# Designing a minibinder against an EthD domain-containing protein

Target, an EthD domain-containing protein: MTTEIRTYTLATAAALDAYATVHWQRHIPSLAKYGITTHRVFKELAGVHGMTGPPGAPPAPPAPPPAPQYRLVAIVSYQPGADPAAVTKTYMTSPEFRADMAGFDMSGIVGVSSVFVEAAASDPNA

Starting binder: SKEEQLVAILEKYREELKEAFASGDLDLIRALFRKFIREAVKIGNEEQMRTFLIGLMDIVPEFVPKSKAFHMYFLVYEALEQVEEELAQ

Backbone model:
């Protein structure tokens, strides 16, 4: 089983909402037909920021607010023995993908990244 | 012949798009797709244009970092939508 973390960067809050609700609701059953199981889909929380420095460091000087980011994170897995690149190409050129993306302005996706991962030994669910 | 003209157009744009993918310049890639579609619809059909665009997905991993390859697939998909729109007119 190969696990992938996908991060989609959307241009606007509206694009993020449409992609997270309408289009990912469609992607989930379609991906399953291609042997791709969706485990989690997350929307980035507005106005909540992660840690920005080592613990115990002095506070950084005030900085301007960062530009808004509109990210969706999906965690999926591929059937054993699958080639993720080949399976993804097949889906994205399929009628299912076209139907799943119907009504979405493709310019609303400004970045997509992918990281393949395995469970760490410390993972409580490994 | 029309076939020879199409082959020349496909070869030209394949090379330009490979360079554009390697650069990561999204505006350049989109501009090249629009230009390709405008030229190719005059002499090619939807199947020939789709085959060309789908073939680009096979070369993306050779010239684009893995972290960006998935986004480039979305750009190819966008071009496939434009082909259908152009030929429907």
């Amino acid at each position: 089983m190969t696990t992938e973390i996908r991060t989609y960067t959307l241009a606007t809050a509206a694009a993020l909402d449409a992609y997270a609700t309408v289009h990912w609701q469609r992607h989930i059953p379609s991906l399953a037909k291609y042997g791709i199981t969706t485990h989690r889909v997350f929307k980035e929380l507005a106005g909540v920021h992660g840690m920005t420095g080592p613990p115990g460091a002095p506070p950084a000087p005030p900085a301007p607010p960062p530009a808004p980011q509109y990210r969706l994170v999906a965690i999926v897995s591929y059937q054993p023995g699958a080639d993720p690149a080949a399976v993804t190409k097949t889906y994205m050129t399929s009628p299912e993908f076209r139907a799943d993306m119907a009504g979405f302005d493709m310019s609303g996706i400004v970045g997509v990244s992918s990281v393949f991962v395995e469970a760490a030994a410390s993972d409580p669910n490994a | 012949s029309k076939e020879e003209q199409l082959v020349a157009i496909l070869e030209k744009y394949r090379e330009e798009l490979k360079e554009a993918f390697a650069s990561g310049d999204l505006d350049l890639i989109r501009a090249l797709f629009r230009k390709f579609i405008r030229e190719a619809v005059k002499i090619g059909n939807e199947e020939q244009m789709r085959t060309f665009l789908i073939g680009l997905m096979d070369i993306v991993p050779e010239f684009v970092p893995k972290s960006k390859a998935f986004h480039m697939y979305f750009l190819v998909y966008e071009a496939l939508e434009q082909v259908e729109e152009e030929l429907a007119q």

All structures and binding effects here are computed, not measured.

## H71M

His71, on binder helix 4, rests against the target's strand residues Val110, Gly111 and Val112. Is a methionine mutant likely to gain or lose affinity?

Result: Likely neither; predicted affinity holds, and the starting design remains the current lead. Met71 keeps target Gly111 and Val112 and trades Val110 for Ile109, suggesting that either side chain can cover this strand.

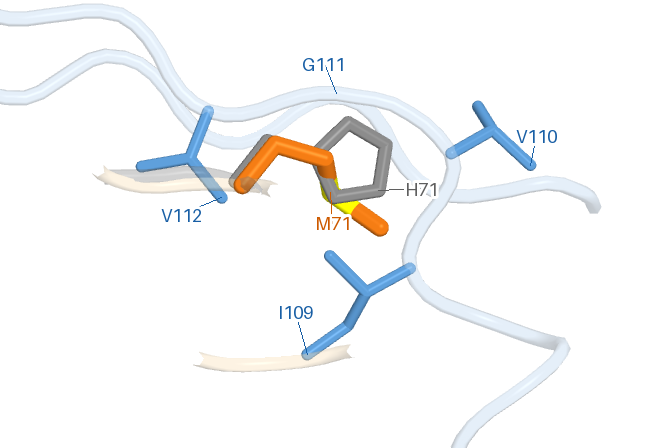
H71M, with the old side chain gray, the new one orange, and target Ile109, Val110, Gly111 and Val112 blue. Here and below, any dashes link polar atoms that lie close in one sampled model; the text follows the consensus of the predictions, so the two can differ.

## Y77I

Binder Tyr77, also on helix 4, lies against target Phe97 and Met106. How does an isoleucine mutant stack up against the current lead?

Result: Behind it in predicted binding. No reliable pose emerges, so it is only a guess that the shorter side chain covers this hydrophobic patch less well in this design.

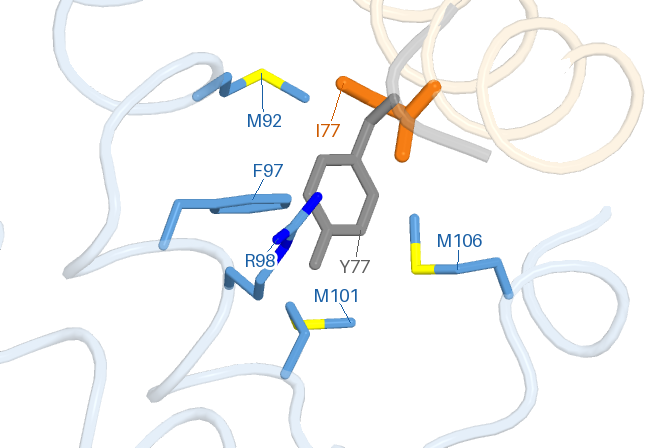
Y77I beside target Met92, Phe97 and Met106.

## Y73A

One helical turn away, binder Tyr73 contacts target Thr88 and Met92. Is trimming it to alanine enhancing, neutral or detrimental for affinity?

Result: Detrimental, by prediction. The mutant cannot be placed with confidence, but a methyl group would probably leave empty much of the space the ring filled.

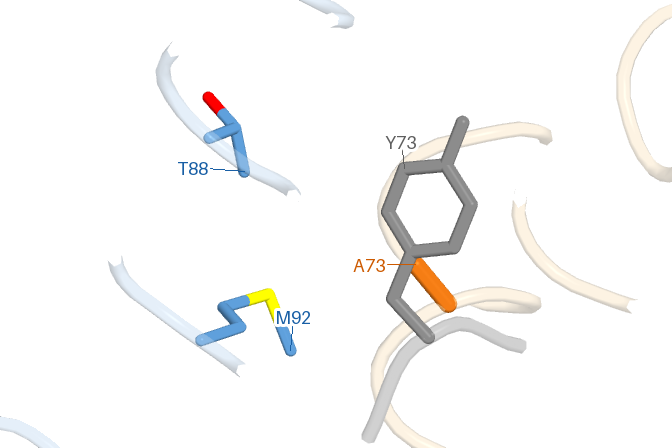
Y73A with target Thr88 and Met92.

## E78R

Glu78 on binder helix 4 leans on target Met106, and arginine reverses its charge. Which label fits: beneficial, detrimental or neutral?

Result: Predicted to be detrimental. The bound arrangement is uncertain, and Glu78 had no salt bridge to the target to lose, so the contacts leave the cause open.

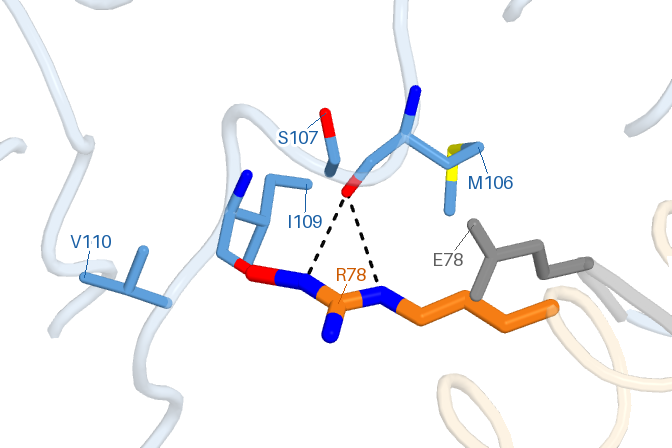
E78R near target Met106, Ser107, Ile109 and Val110.

## Y73S

Serine keeps a hydroxyl at binder position 73 but removes the ring that meets target Thr88 and Met92. If we make Y73S, do we lose affinity?

Result: Yes, predicted affinity falls, and the pose is unresolved. Together with the alanine mutant, this suggests that the position needs bulk.

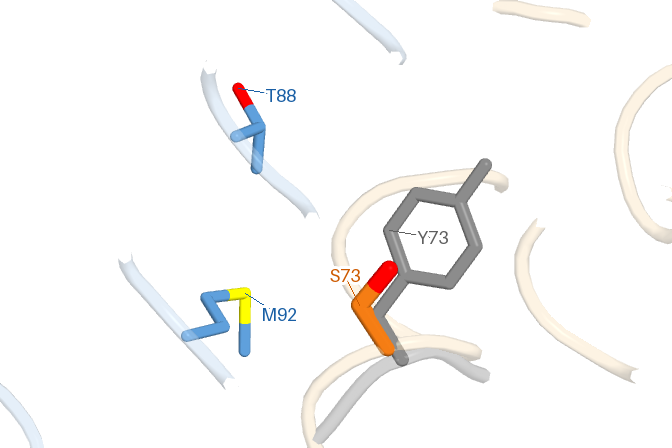
Y73S with target Thr88 and Met92.

## L26M

Leu26, on binder helix 2, only grazes target Val110. Is the longer, more flexible methionine likely to raise or lower affinity?

Result: Likely to lower it, according to the prediction. There is no dependable pose to explain why, though leucine may suit the binder's own packing better.

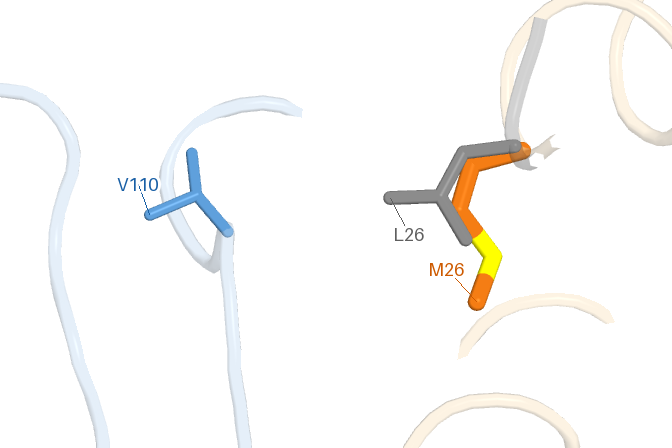
L26M near target Val110.

## F70L

Phe70, early in binder helix 4, touches target Arg6, Tyr8 and Val112 on the strands and Thr88 and Met92 on a helix. How does a leucine mutant compare with the current lead?

Result: Far ahead in predicted binding, and it becomes the current lead. Leu70 keeps target Arg6 and Val112. Nearby, binder Ser67 gains a backbone-to-backbone hydrogen bond with target Ser114, binder His71 hydrogen-bonds to the backbone of target Val112, and binder Lys66 reaches target Phe116. The smaller side chain may let this whole segment settle against the strand.

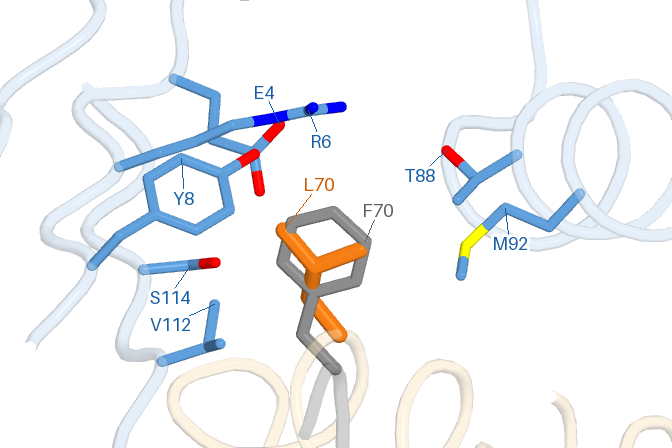
F70L among target Arg6, Tyr8, Thr88, Met92 and Val112.

## S67Q

Binder Ser67 sits in the loop before helix 4, its backbone bonded to that of target Ser114. Would you class glutamine here as enhancing, neutral or detrimental?

Result: Detrimental to computed affinity. Gln67 keeps the bond and adds packing against target Ser114, so the contacts do not explain the drop. Perhaps the loop prefers a small residue.

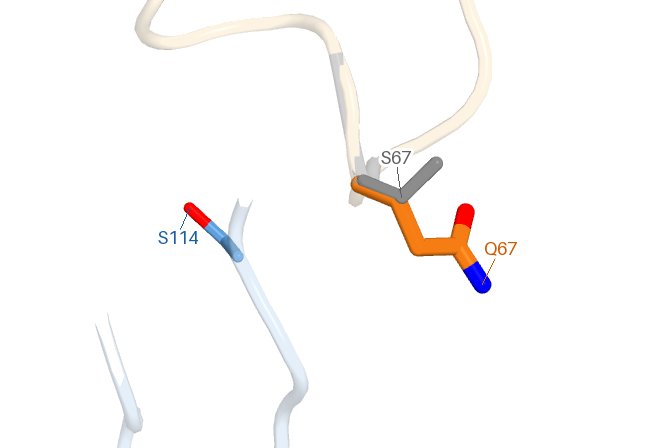
S67Q beside target Ser114.

## E81F

Glu81, farther along binder helix 4, just brushes target Met106. Is substituting phenylalanine beneficial, detrimental or neutral?

Result: Detrimental in the prediction. Phe81 only skims target Arg98, although binder Phe74 gains contact with target Val112. The substitution probably leaves a hydrophobic ring exposed where a charge was comfortable.

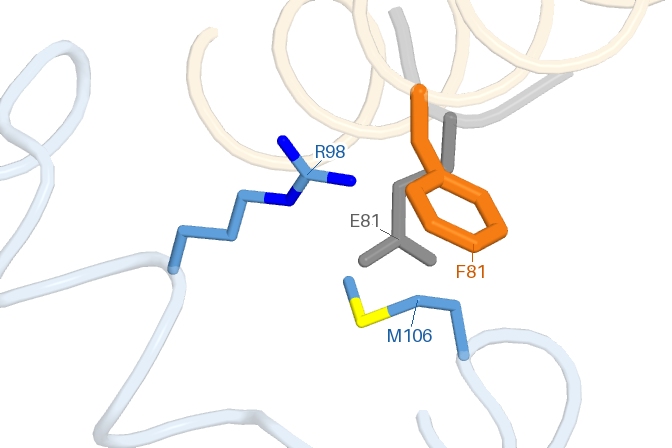
E81F with target Arg98 and Met106.

## L70I

Binder Leu70 nestles against target Arg6 and Val112. If we swap it for its isomer isoleucine, do we lose affinity?

Result: Yes, modelled affinity falls. Ile70 keeps both partners and adds target Thr88, while binder Asp58 loses packing against target Lys89. Since the size is unchanged, shape is the likely cause: isoleucine branches nearer the backbone and suits helices less well.

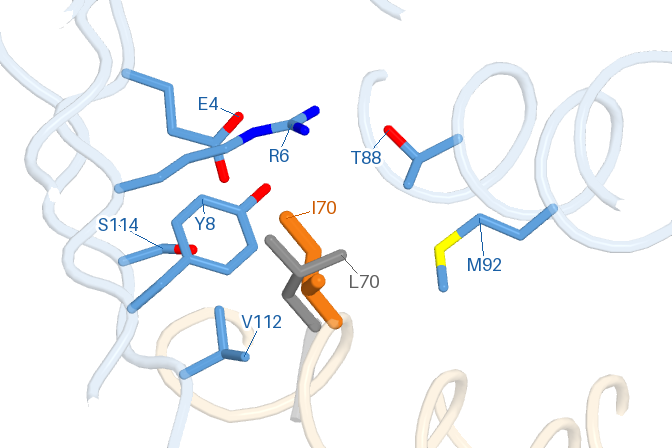
L70I among target Arg6, Thr88 and Val112.

## L80Y

Leu80 on binder helix 4 makes no consistent contact with the target. Is a tyrosine mutant likely to gain or lose affinity?

Result: It is predicted to gain, and L80Y joins F70L in the current lead. Tyr80 merely grazes target Arg98, but binder Arg50 gains hydrogen bonds to target Thr93 and the backbone of Thr90. Some contacts disappear, including the bond from binder His71 to target Val112. Any benefit seems indirect, perhaps a small shift in how the binder sits.

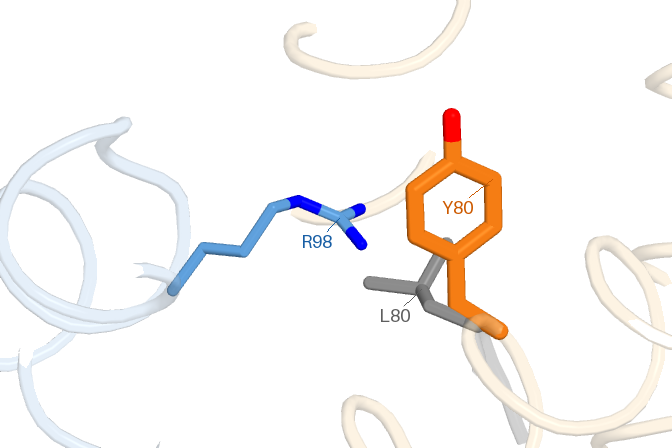
L80Y near target Arg98.

## E81W

In the current lead, binder Glu81 forms a salt bridge with target Arg98. Where does a tryptophan mutant stand against that lead?

Result: Far behind it in predicted binding. Trp81 lies against target Arg98 but cannot pair with its charge, and binder Arg50 loses contact with target Ser94. Both aromatic substitutions fare poorly, suggesting that an acid better suits this spot near an arginine.

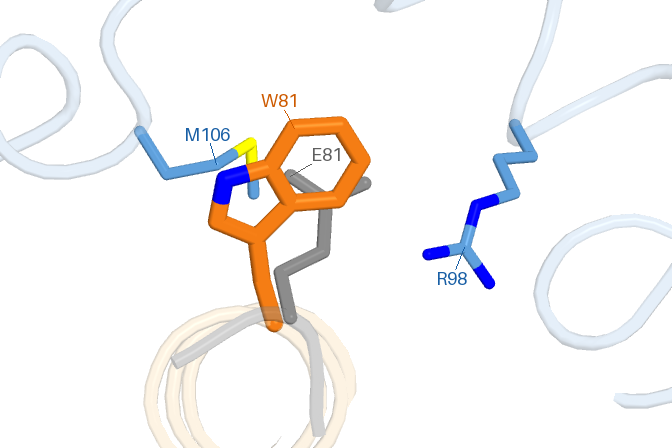
E81W with target Arg98 and Met106.

## M57Y

Met57, on binder helix 3, presses against target Lys89 and Thr93. Is tyrosine's effect on affinity enhancing, neutral or detrimental?

Result: Detrimental, as modelled. Tyr57 retains both partners and adds target Met92, so lost contact is not the explanation. A rigid ring may fit between the helices less comfortably than flexible methionine.

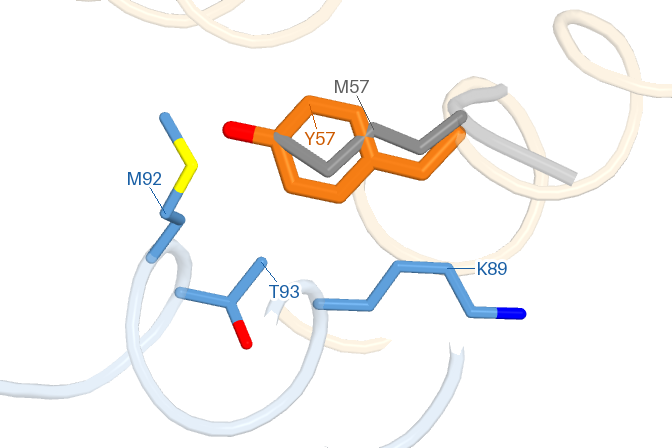
M57Y against target Lys89, Met92 and Thr93.

## I54E

Ile54, also on binder helix 3, touches target Thr93. Which label would you give a charged glutamate here: beneficial, detrimental or neutral?

Result: Neutral by prediction, so Ile54 stays. Glu54 contacts target Lys89 and hydrogen-bonds to Thr93, while binder Arg50 loses a hydrogen bond to that same threonine. The gain and loss may cancel.

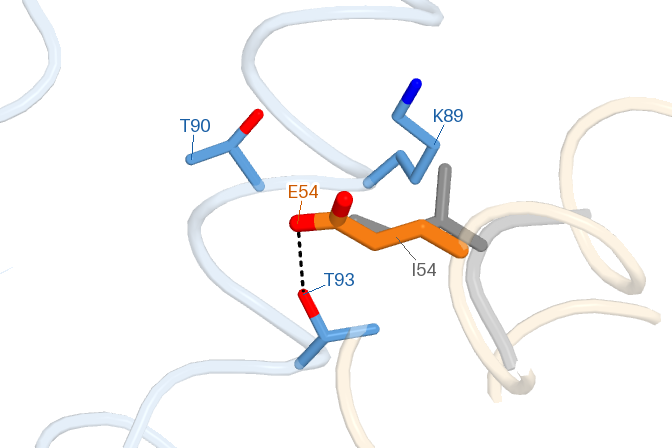
I54E beside target Lys89, Thr90 and Thr93.

## P61D

Pro61, in binder helix 3, has no lasting contact with the target. If we make it aspartate, do we lose affinity?

Result: No, we are predicted to gain it, and P61D enters the current lead. Asp61 joins binder Asp58 in forming a salt bridge with target Lys89, and binder Tyr73 regains target Thr88. Charge pairing is a plausible cause, though removing proline may also help the helix.

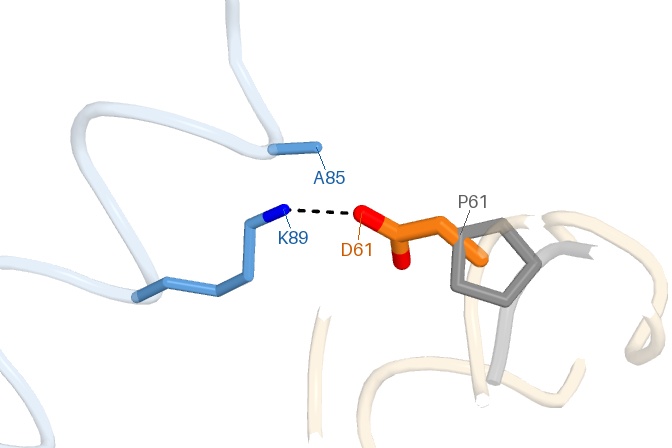
P61D with target Ala85 and Lys89.

## R50K

Arg50 on binder helix 3 lies along target Thr93 and Ser94, hydrogen-bonding to the threonine's backbone. Is a lysine mutant likely to gain or lose affinity?

Result: Likely neither; computed affinity holds, and Arg50 stays. Lys50 keeps only a faint contact with target Thr93, which suggests that the hydrogen bond is dispensable.

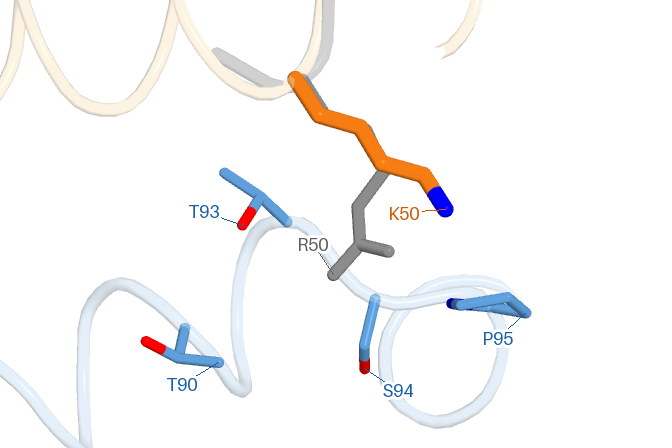
R50K near target Thr90, Thr93, Ser94 and Pro95.

## Y80L

Binder Tyr80 lightly touches target Arg98. With Asp61 now present, how does restoring leucine stack up against the current lead?

Result: Roughly level in predicted binding, and Tyr80 is retained. Leu80 brushes the same arginine. Tyrosine's earlier advantage apparently depends on the rest of the design.

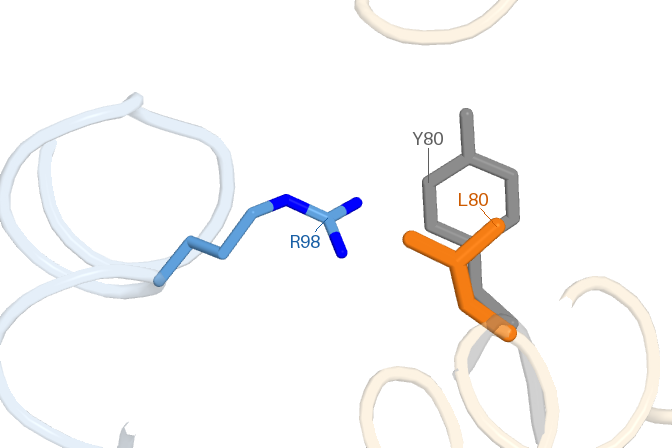
Y80L near target Arg98.

## Y77I alongside P61D, F70L and L80Y

Binder Tyr77 still rests on target Phe97 and Met106. In the current lead, is isoleucine enhancing, neutral or detrimental?

Result: Neutral for predicted affinity, and Tyr77 stays. Ile77 keeps both partners and adds target Met92. The same substitution hurt the starting design, so an interface better anchored elsewhere may tolerate a smaller hydrophobic residue here.

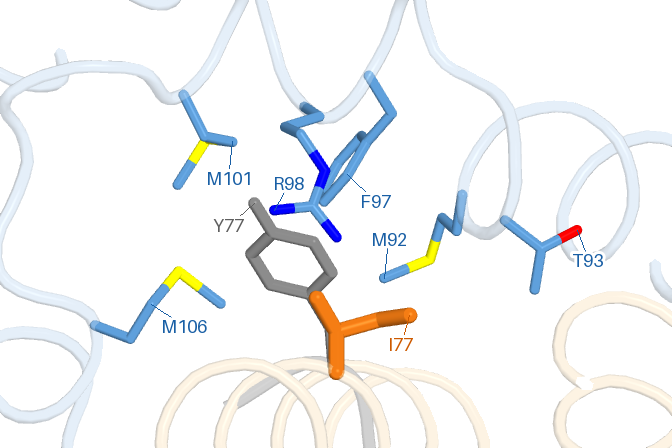
Y77I among target Met92, Phe97, Met101 and Met106.

## E84H

Glu84, late in binder helix 4, makes a salt bridge with target Arg98. Is histidine here beneficial, detrimental or neutral?

Result: Predicted to be neutral, so Glu84 stays. His84 scarcely reaches target Arg98, but binder Glu81 takes up the salt bridge, and binder Phe74 and Tyr77 gain contact with target Met101. These changes probably compensate.

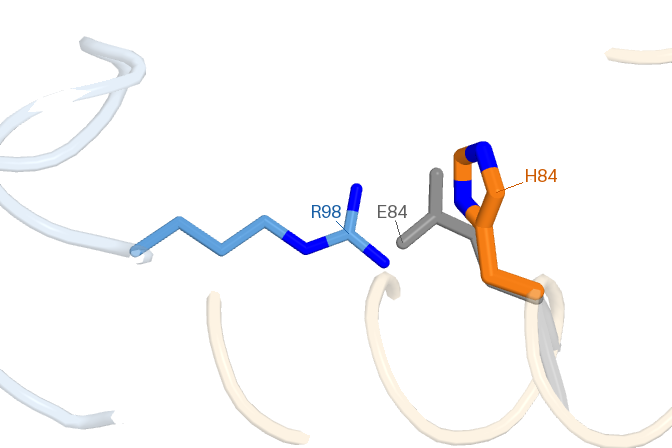
E84H beside target Arg98.

## What this target wants from a binder

The best design overall carries P61D, F70L and L80Y. Its predicted binding is far better than the start's, and its interface is modelled with confidence.

Final binder: SKEEQLVAILEKYREELKEAFASGDLDLIRALFRKFIREAVKIGNEEQMRTFLIGLMDIVDEFVPKSKALHMYFLVYEAYEQVEEELAQ

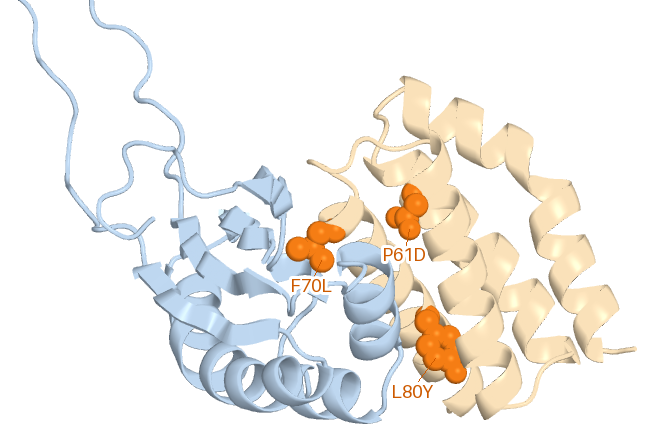
The final complex, with the target pale blue, the binder pale orange and the side chains changed by P61D, F70L and L80Y as orange spheres.

The predictions favor a hydrophobic face on binder helix 4. Leucine at position 70, against target Arg6, Met92 and Val112, beats both phenylalanine and isoleucine. Position 73 seems to need bulk, as in tyrosine, over target Thr88 and Met92. Binder Phe74, never varied, sits among target Tyr8, Met92, Phe97, Met106 and Ile109. Tyrosine is the safer choice at position 77, with isoleucine tolerated only in the improved design.

Around that face, the predictions favor acids: binder Asp58 and Asp61 facing target Lys89, and binder Glu81 or Glu84 facing target Arg98. They also favor a small serine at loop position 67, whose backbone pairs with target Ser114. Binder positions 50, 54, 71 and 80 accept some variation.

They disfavor aromatics at binder positions 57 and 81, tiny residues at 73, glutamine at 67, arginine at 78 and methionine at 26. Enlarging a side chain just to touch more of this target is an unreliable route to better predicted binding.